# Redesigning a minibinder against peptidyl-tRNA hydrolase

The target is peptidyl-tRNA hydrolase from *Paenibacillus naphthalenovorans*; the sequence shown may be one domain of it.

Target sequence: MKQTDQDIVQYYAVNEQLVANPGKLAVQVAHAAATMTLHYLLNDSRYYEVFQAWLNNGQKKVVLQGPEERLRQLANEGFPSIRDAGLMENPEGFLTVVVLPPMNKKVAEERIAGLKVL

Starting binder, 63 residues: MFKFFKPAYDFIKKLPPEQRRQGEKMLDKLEKIAKKNPEHPAFYADLAAEVVRMVANGEYFLN

Co-folded model of the target and the binder:
Amino acid sequence: MKQTDQDIVQYYAVNEQLVANPGKLAVQVAHAAATMTLHYLLNDSRYYEVFQAWLNNGQKKVVLQGPEERLRQLANEGFPSIRDAGLMENPEGFLTVVVLPPMNKKVAEERIAGLKVL
Amino acid sequence: MFKFFKPAYDFIKKLPPEQRRQGEKMLDKLEKIAKKNPEHPAFYADLAAEVVRMVANGEYFLN
Repeated sequence: MKQTDQDIVQYYAVNEQLVANPGKLAVQVAHAAATMTLHYLLNDSRYYEVFQAWLNNGQKKVVLQGPEERLRQLANEGFPSIRDAGLMENPEGFLTVVVLPPMNKKVAEERIAGLKVL
Repeated sequence: MFKFFKPAYDFIKKLPPEQRRQGEKMLDKLEKIAKKNPEHPAFYADLAAEVVRMVANGEYFLN
């Protein structure tokens, strides 16, 4: 029995359009990690235990990429997210990162379906 | 001890009253959480610094 069956991972869903701009991608994910973790911890005590377990087990993070529509579905489920400002080609802006709370890989399967490892 | 949080509190106390109130509220809550997991002080210190940044920029407060 492998201990990896108990992996607790914090997933980041990144808009696939950012893959072409790796510097911006890196900054957006770094910014989201701090701000969105605060959001979880300060607003919902139910996340305390899973964050403690995650910290004790290596703080594993996985970055996934997907189309904006998939990120919108995650945001509509209530997961915190970051938008980029509008551009001439897309003045309404678009979602860039959605941050999930730490969770067991099996629990995450449905939520991350259709996303690809970066 | 609160040595990693003291700089954040010191900065927050110099802010206008509403920002100070919100910042102290967030830091107090975060500190209570951090005390339950004392093996990871750097993680919580980084979050305390993020509280300062958010409050100083007026970006977000607790729900």

The structures and effects described here are computed by a structural model, not measured; they are likely, but unverified.

## 1. K3D and K32E

This mutant carried two replacements, K3D in the binder's helix 1 and K32E in its helix 2. It scored level with the starting design, which stayed the best design so far. Both swaps turned a positive side chain into a negative one, yet neither position had a lasting contact with the target before or after. The likely reason for the flat result is that both side chains sat away from the interface.

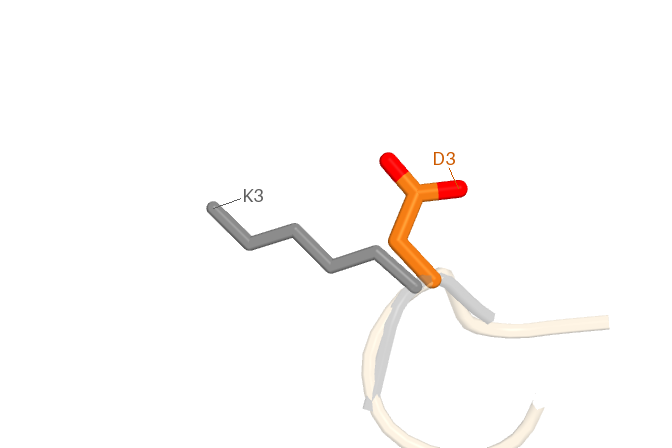
Close-up of K3D, with the old side chain in gray and the new one in orange; no target residue is close enough to be drawn. These views use one predicted model apiece and draw its polar contacts as dashes; the text counts only contacts that most of the models share.

## 2. A45I

A single replacement in the binder's helix 3, A45I, left the predicted binding essentially unchanged, and the start was kept. A45 made no lasting contact with the target, and the larger I45 made none either. Added greasy bulk probably counts for little where it does not meet the target.

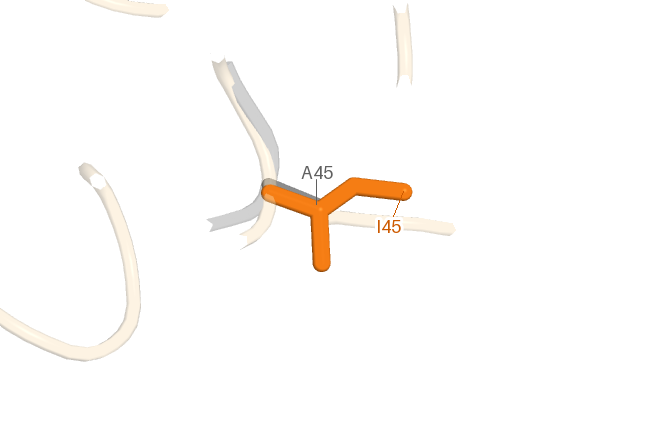
Close-up of A45I; no target residue is close enough to be drawn.

## 3. L30W, L47F, E50L and N63T

Four replacements came together here: L30W in helix 2, L47F and E50L in helix 3, and N63T in the C-terminal loop. The mutant scored far below the start and was dropped. In the start, binder L30 sat against the target's L38 and L42, and L47 against T37 and L38. Binder E50 touched A34 and L38 and hydrogen-bonded to T35, while N63 had no steady partner. The model could not place the mutant reliably, so its new contacts are unknown. Three contacting positions changed at once, and the drop cannot be pinned on any one of them.

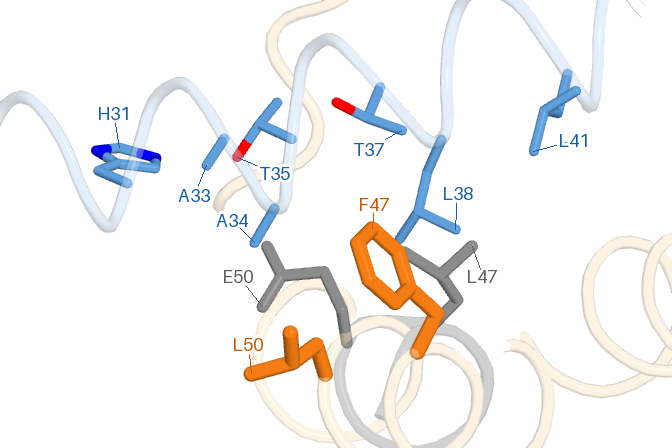
Close-up of L47F and E50L, with target residues H31, A33, A34, T35, T37, L38 and L41.

## 4. L47R

L47R, tested alone in helix 3, was predicted to weaken binding, and the start remained the best design so far. The original leucine lay against the target's T37 and L38; for the arginine, the model offered no trustworthy placement. A plausible reason is that a charged side chain is a poor substitute for a greasy one beside L38.

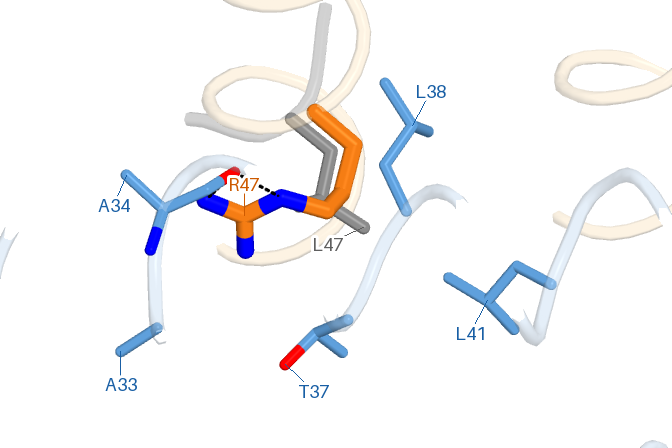
Close-up of L47R, with target residues A33, A34, T37, L38 and L41.

## 5. F61V

The replacement F61V lies in the binder's C-terminal loop. It scored above the start and became the best design so far. F61 had no steady contact with the target. V61 touched the target's L38, H39 and L42, and its backbone hydrogen-bonded to N43. The smaller greasy side chain probably let this part of the loop settle against the target.

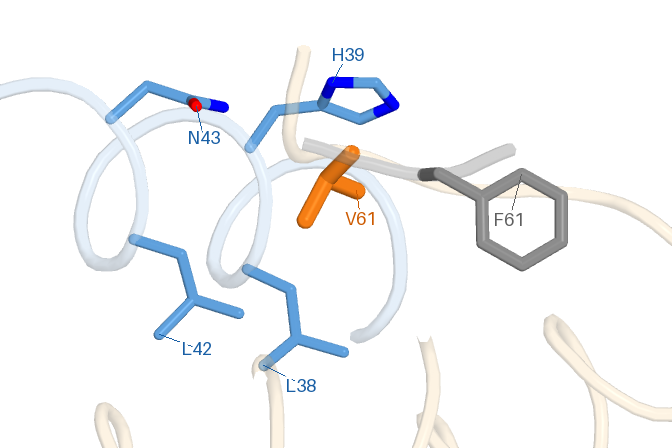
Close-up of F61V, with the old binder laid onto the new pose and target residues L38, H39, L42 and N43.

## 6. E39K and E50D

Next came E39K, in the loop after helix 2, paired with E50D in helix 3. Binding was predicted to strengthen, and both replacements were carried forward. At position 39, both side chains only grazed the target's N56. E50 had touched A34 and L38 and hydrogen-bonded to T35, whereas the shorter D50 kept only A34. Elsewhere, binder M54 gained L38, L47 lost A34 and V61 lost L42. These contacts do not account for the gain, nor can it be assigned to either replacement.

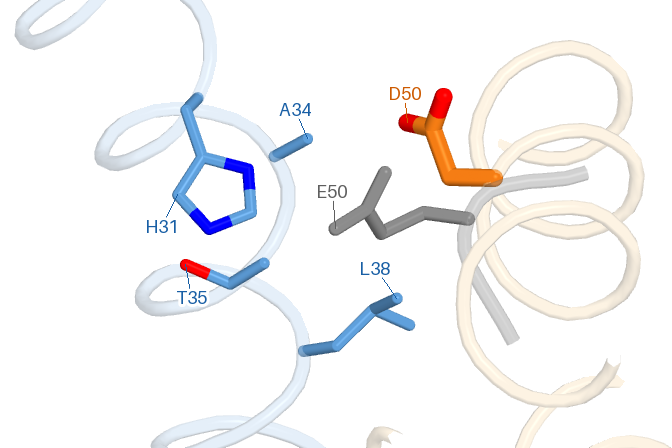
Close-up of E50D, with target residues H31, A34, T35 and L38.

## 7. I33V and N37D

I33V in helix 2 and N37D in the loop just after it were made together. The mutant scored above its predecessor and took over as the best design so far. V33 still rested on the target's L41 and Y48, as I33 had, and D37 still touched Q52, as N37 had. Nearby, binder K36 picked up Y48, while K29 lost its hydrogen bond to the backbone of L42 and Y44 lost its firm contact with L55. With contacts both gained and lost, the source of the improvement is unclear.

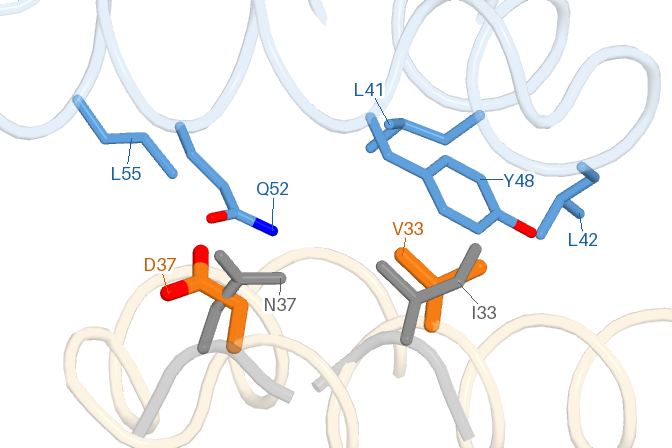
Close-up of I33V and N37D, with target residues L41, L42, Y48, Q52 and L55.

## 8. L30F, K39R, F43V and L62F

This mutant combined L30F in helix 2, K39R in the following loop, F43V in helix 3 and L62F in the C-terminal loop. It scored far below the best design so far, which was retained. Before the change, binder L30 contacted the target's L38 and L42, K39 hydrogen-bonded to N56, F43 lay against W54 and L55, and L62 touched L42. No dependable arrangement was predicted afterwards. Losing the aromatic ring of F43 beside W54 may have contributed, but the four effects cannot be separated.

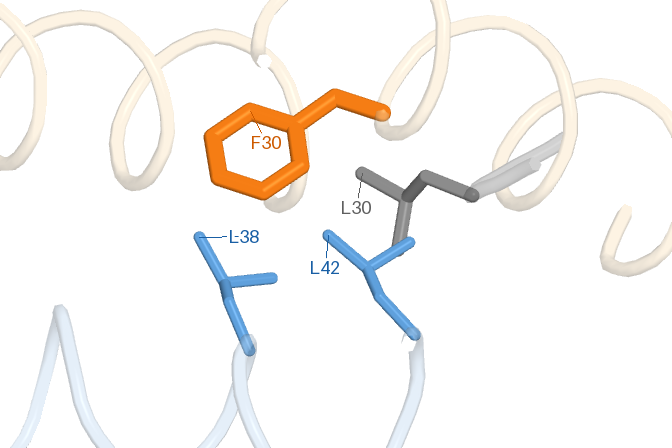
Close-up of L30F, with target residues L38 and L42.

## 9. D37K and V61N

Two loop positions changed, D37K and V61N. Binding was predicted to weaken greatly, so neither replacement was kept. D37 had rested on the target's Q52. V61 had touched L38 and H39, with its backbone hydrogen-bonded to N43. The mutant's contacts could not be modelled with any certainty. One possible cause is the polar N61 replacing a greasy side chain beside L38, though the charge reversal at position 37 may matter as well.

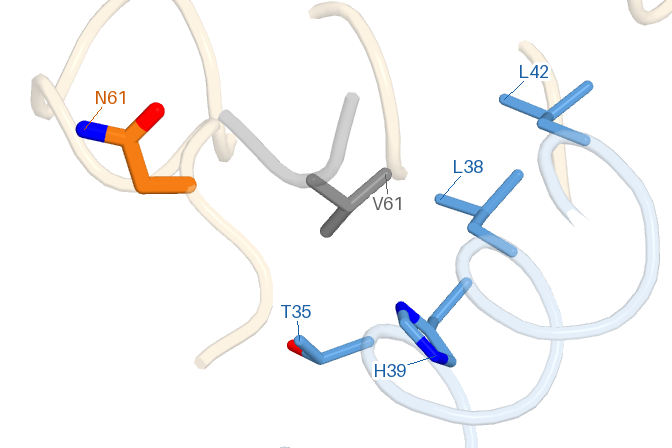
Close-up of V61N, with target residues T35, L38, H39 and L42.

## 10. L30M and N63F

L30M in helix 2 was joined by N63F at the binder's C-terminus. The pair scored far below the best design so far, which did not change. L30 had contacted the target's L38 and L42. By this stage N63 was also engaged, touching the target's N43 and hydrogen-bonding to it through its backbone. The model did not settle on a reliable pose for the mutant. Which replacement did the damage, and how, remains open.

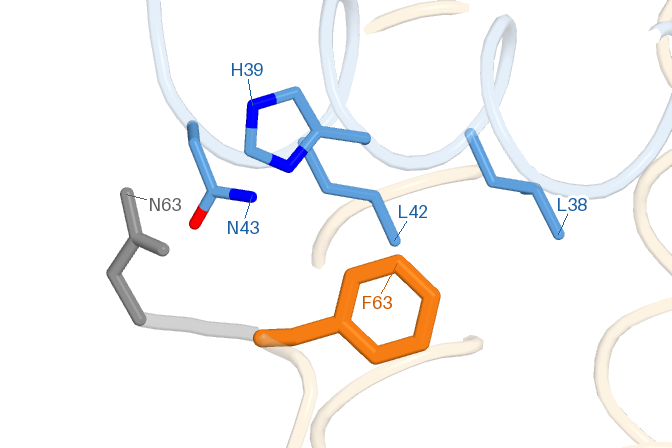
Close-up of N63F, with target residues L38, H39, L42 and N43.

## 11. K29R

K29R, in helix 2, made no real difference to the predicted binding and was not carried forward. K29 had only brushed the target's L42. R29 lay firmly against L42 and hydrogen-bonded to its backbone. The positive charge was preserved, and the extra contacts evidently brought no visible gain in the score.

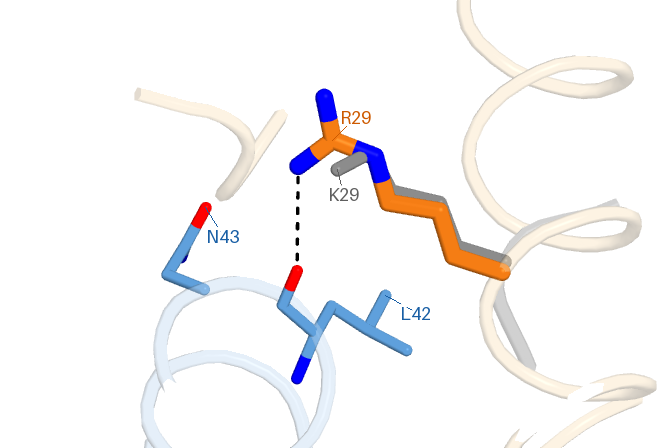
Close-up of K29R, with target residues L42 and N43.

## 12. Y44E

In helix 3, Y44E was predicted to weaken binding severely, and Y44 was retained. The tyrosine had made only light contact with the target's L41 and L55, and no firm placement emerged for the glutamate. A negative charge probably sits badly near those two leucines, even where the original contact was slight.

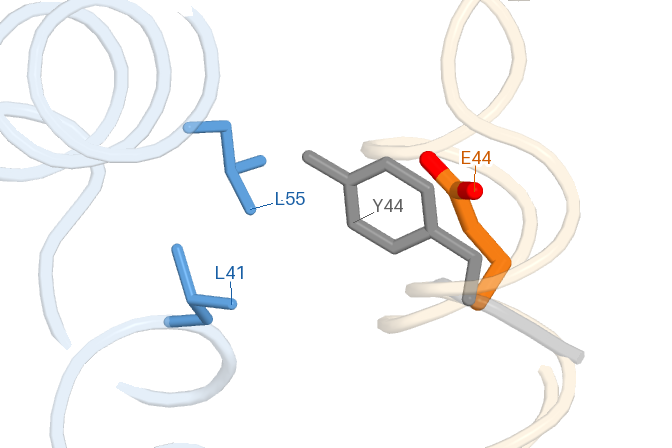
Close-up of Y44E, with the mutant laid onto the earlier design's pose and target residues L41 and L55.

## 13. H40E

H40E changed the loop leading into helix 3. The mutant scored far below the best design so far, and H40 stayed. H40 had touched the target's L55 and hydrogen-bonded to N56; E40 kept the first contact but not the second. Binder K29 regained a hydrogen bond to the backbone of L42, which did not compensate. The lost bond to N56 is a likely part of the explanation.

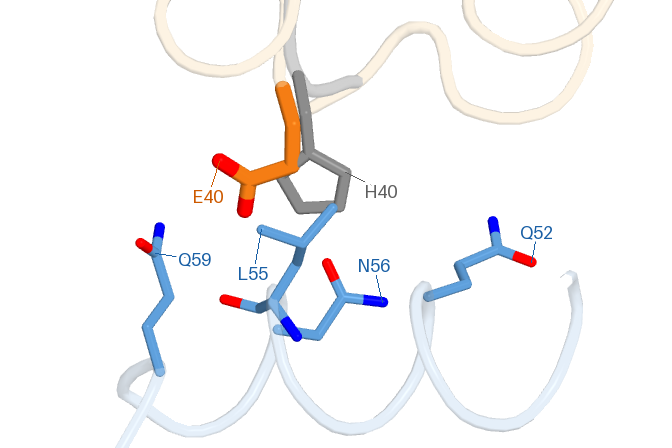
Close-up of H40E, with target residues Q52, L55, N56 and Q59.

## 14. M26Q and L30E

Both replacements, M26Q and L30E, fell in helix 2. Together they scored far below the best design so far, and neither was adopted. M26 had rested on the target's L42, and L30 on L38 and L42. The mutant's own contacts could not be predicted dependably. Putting a polar and a charged side chain against leucines probably cost much of the greasy contact, though the two contributions are not separated.

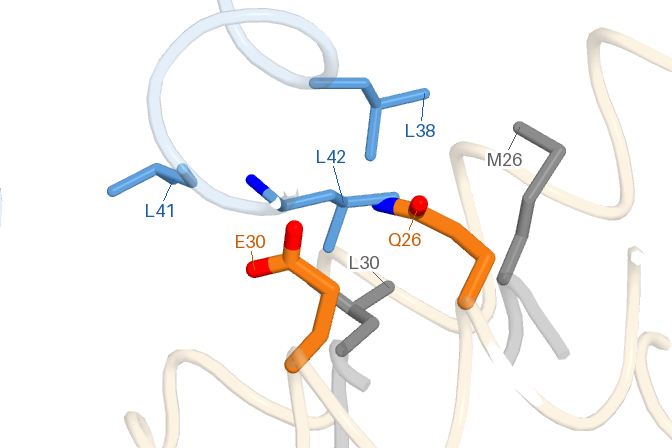
Close-up of L30E and M26Q, with the mutant laid onto the earlier design's pose and target residues L38, L41 and L42.

## 15. V61M

V61M returned to the C-terminal loop, this time as a lone replacement. Its predicted binding was much weaker, so V61 was kept. V61 had contacted the target's L38 and H39 and hydrogen-bonded to N43 through its backbone; M61 held no steady contact. Binder E59 also lost its hydrogen bond to H31, while K29 gained one to the backbone of L42. Methionine is greasy too, so the longer side chain's size or shape is the likelier problem.

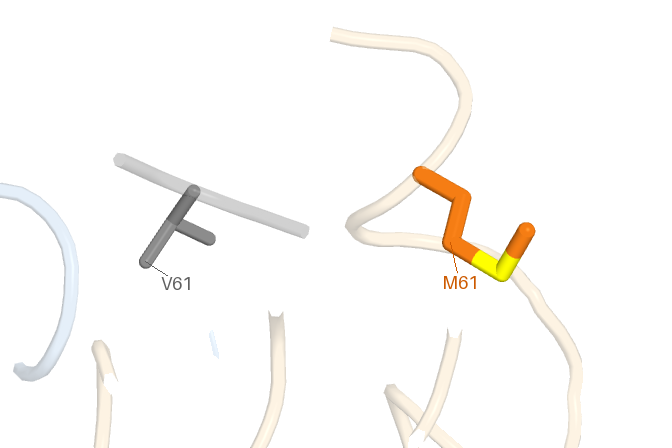
Close-up of V61M, with the old binder laid onto the new pose; no target residue is close enough to be drawn.

## 16. M26W and V51I

M26W in helix 2 was combined with V51I in helix 3. The mutant scored far below the best design so far and was set aside. W26 still touched the target's L42, and I51 still touched L38. Around them, binder L62 gained L38 and a backbone hydrogen bond to N43, but M54 and V61 lost L38, and E59 lost its bond to H31. Those losses may have contributed, but they do not clearly explain so large a drop.

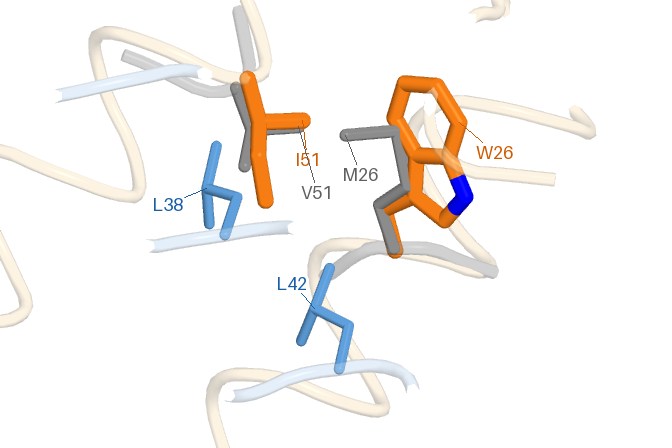
Close-up of V51I and M26W, with target residues L38 and L42.

## 17. F2L, I12V, K29R and K36F

Four replacements were combined: F2L near the N-terminus, I12V in helix 1, and K29R and K36F in helix 2. This mutant scored above the best design so far and replaced it. Neither position 2 nor position 12 had a steady target contact before or after. R29 lay against the target's L42, with hydrogen bonds to its backbone and to N43. K36 had touched only Y48, whereas F36 reached Y48, E49 and Q52; binder D37 also gained a hydrogen bond to Q52. The aromatic F36 beside Y48 plausibly helped, but it was never tested alone.

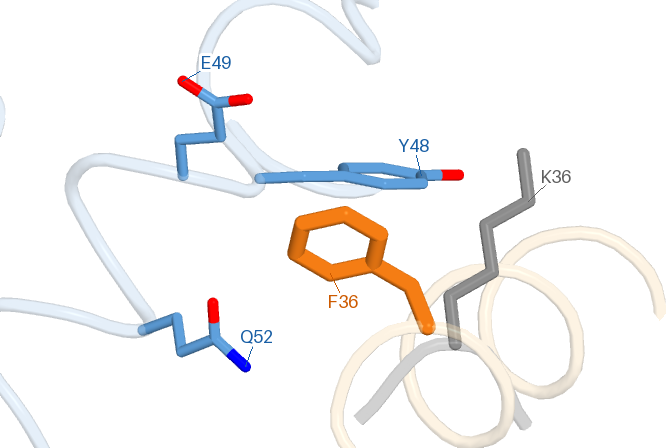
Close-up of K36F, with target residues Y48, E49 and Q52.

## 18. V51L and L62F

V51L in helix 3 and L62F in the C-terminal loop formed the next mutant. It was predicted to weaken binding, and the previous design stood. L51 kept the target's L38 and added L42, while F62 kept L42 and added L38. In exchange, binder R29 lost its contact with L42, and V61 lost L38 and H39. The larger side chains may have disturbed their neighbors, offsetting their own new contacts.

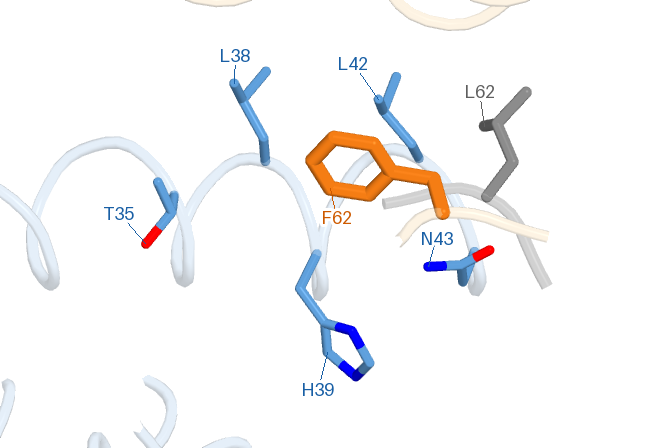
Close-up of L62F, with target residues T35, L38, H39, L42 and N43.

## The final design

The best design overall was the mutant carrying F2L, I12V, K29R and K36F on top of F61V, E39K, E50D, I33V and N37D. It is predicted to bind far more strongly than the start.

Final binder: MLKFFKPAYDFVKKLPPEQRRQGEKMLDRLEKVAKFDPKHPAFYADLAADVVRMVANGEYVLN

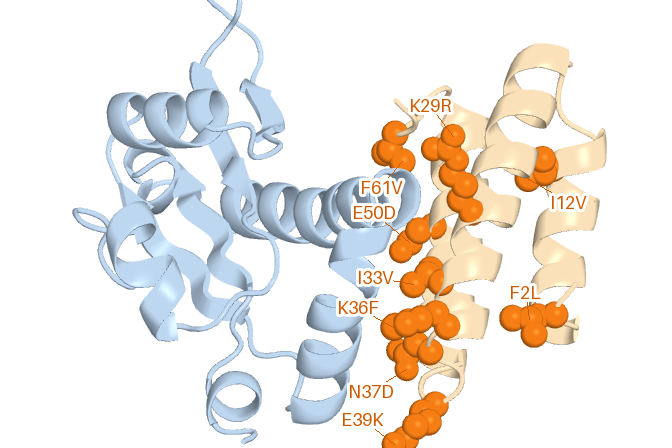
The whole final complex, with the target in pale blue, the binder in pale orange and the side chains that differ from the start as orange spheres.

## What this target wants from a binder

The predictions favor a greasy core against the target's L38 and L42, supplied by binder M26, L30, L47, V51, M54, V61 and L62. L47R alone argues against charge there. Every mutant altered at L30, M26, V51 or L62 scored lower, but always with other replacements present, so keeping those residues is the cautious choice.

Position 61 favors a compact greasy side chain: valine scored above phenylalanine and far above methionine. Asparagine also did badly there, though alongside D37K.

Around the target's Y48, W54 and L55, the predictions favor V33, F36 and F43, with Y44 kept free of negative charge. At the edge, H40 is worth keeping for its hydrogen bond to N56, and D37 for its bond to Q52, although D37 was never tested alone. Either lysine or arginine seems acceptable at position 29, and aspartate at 50 is compatible with the best result. Changes at positions without target contact, such as 3, 32 and 45, promise little.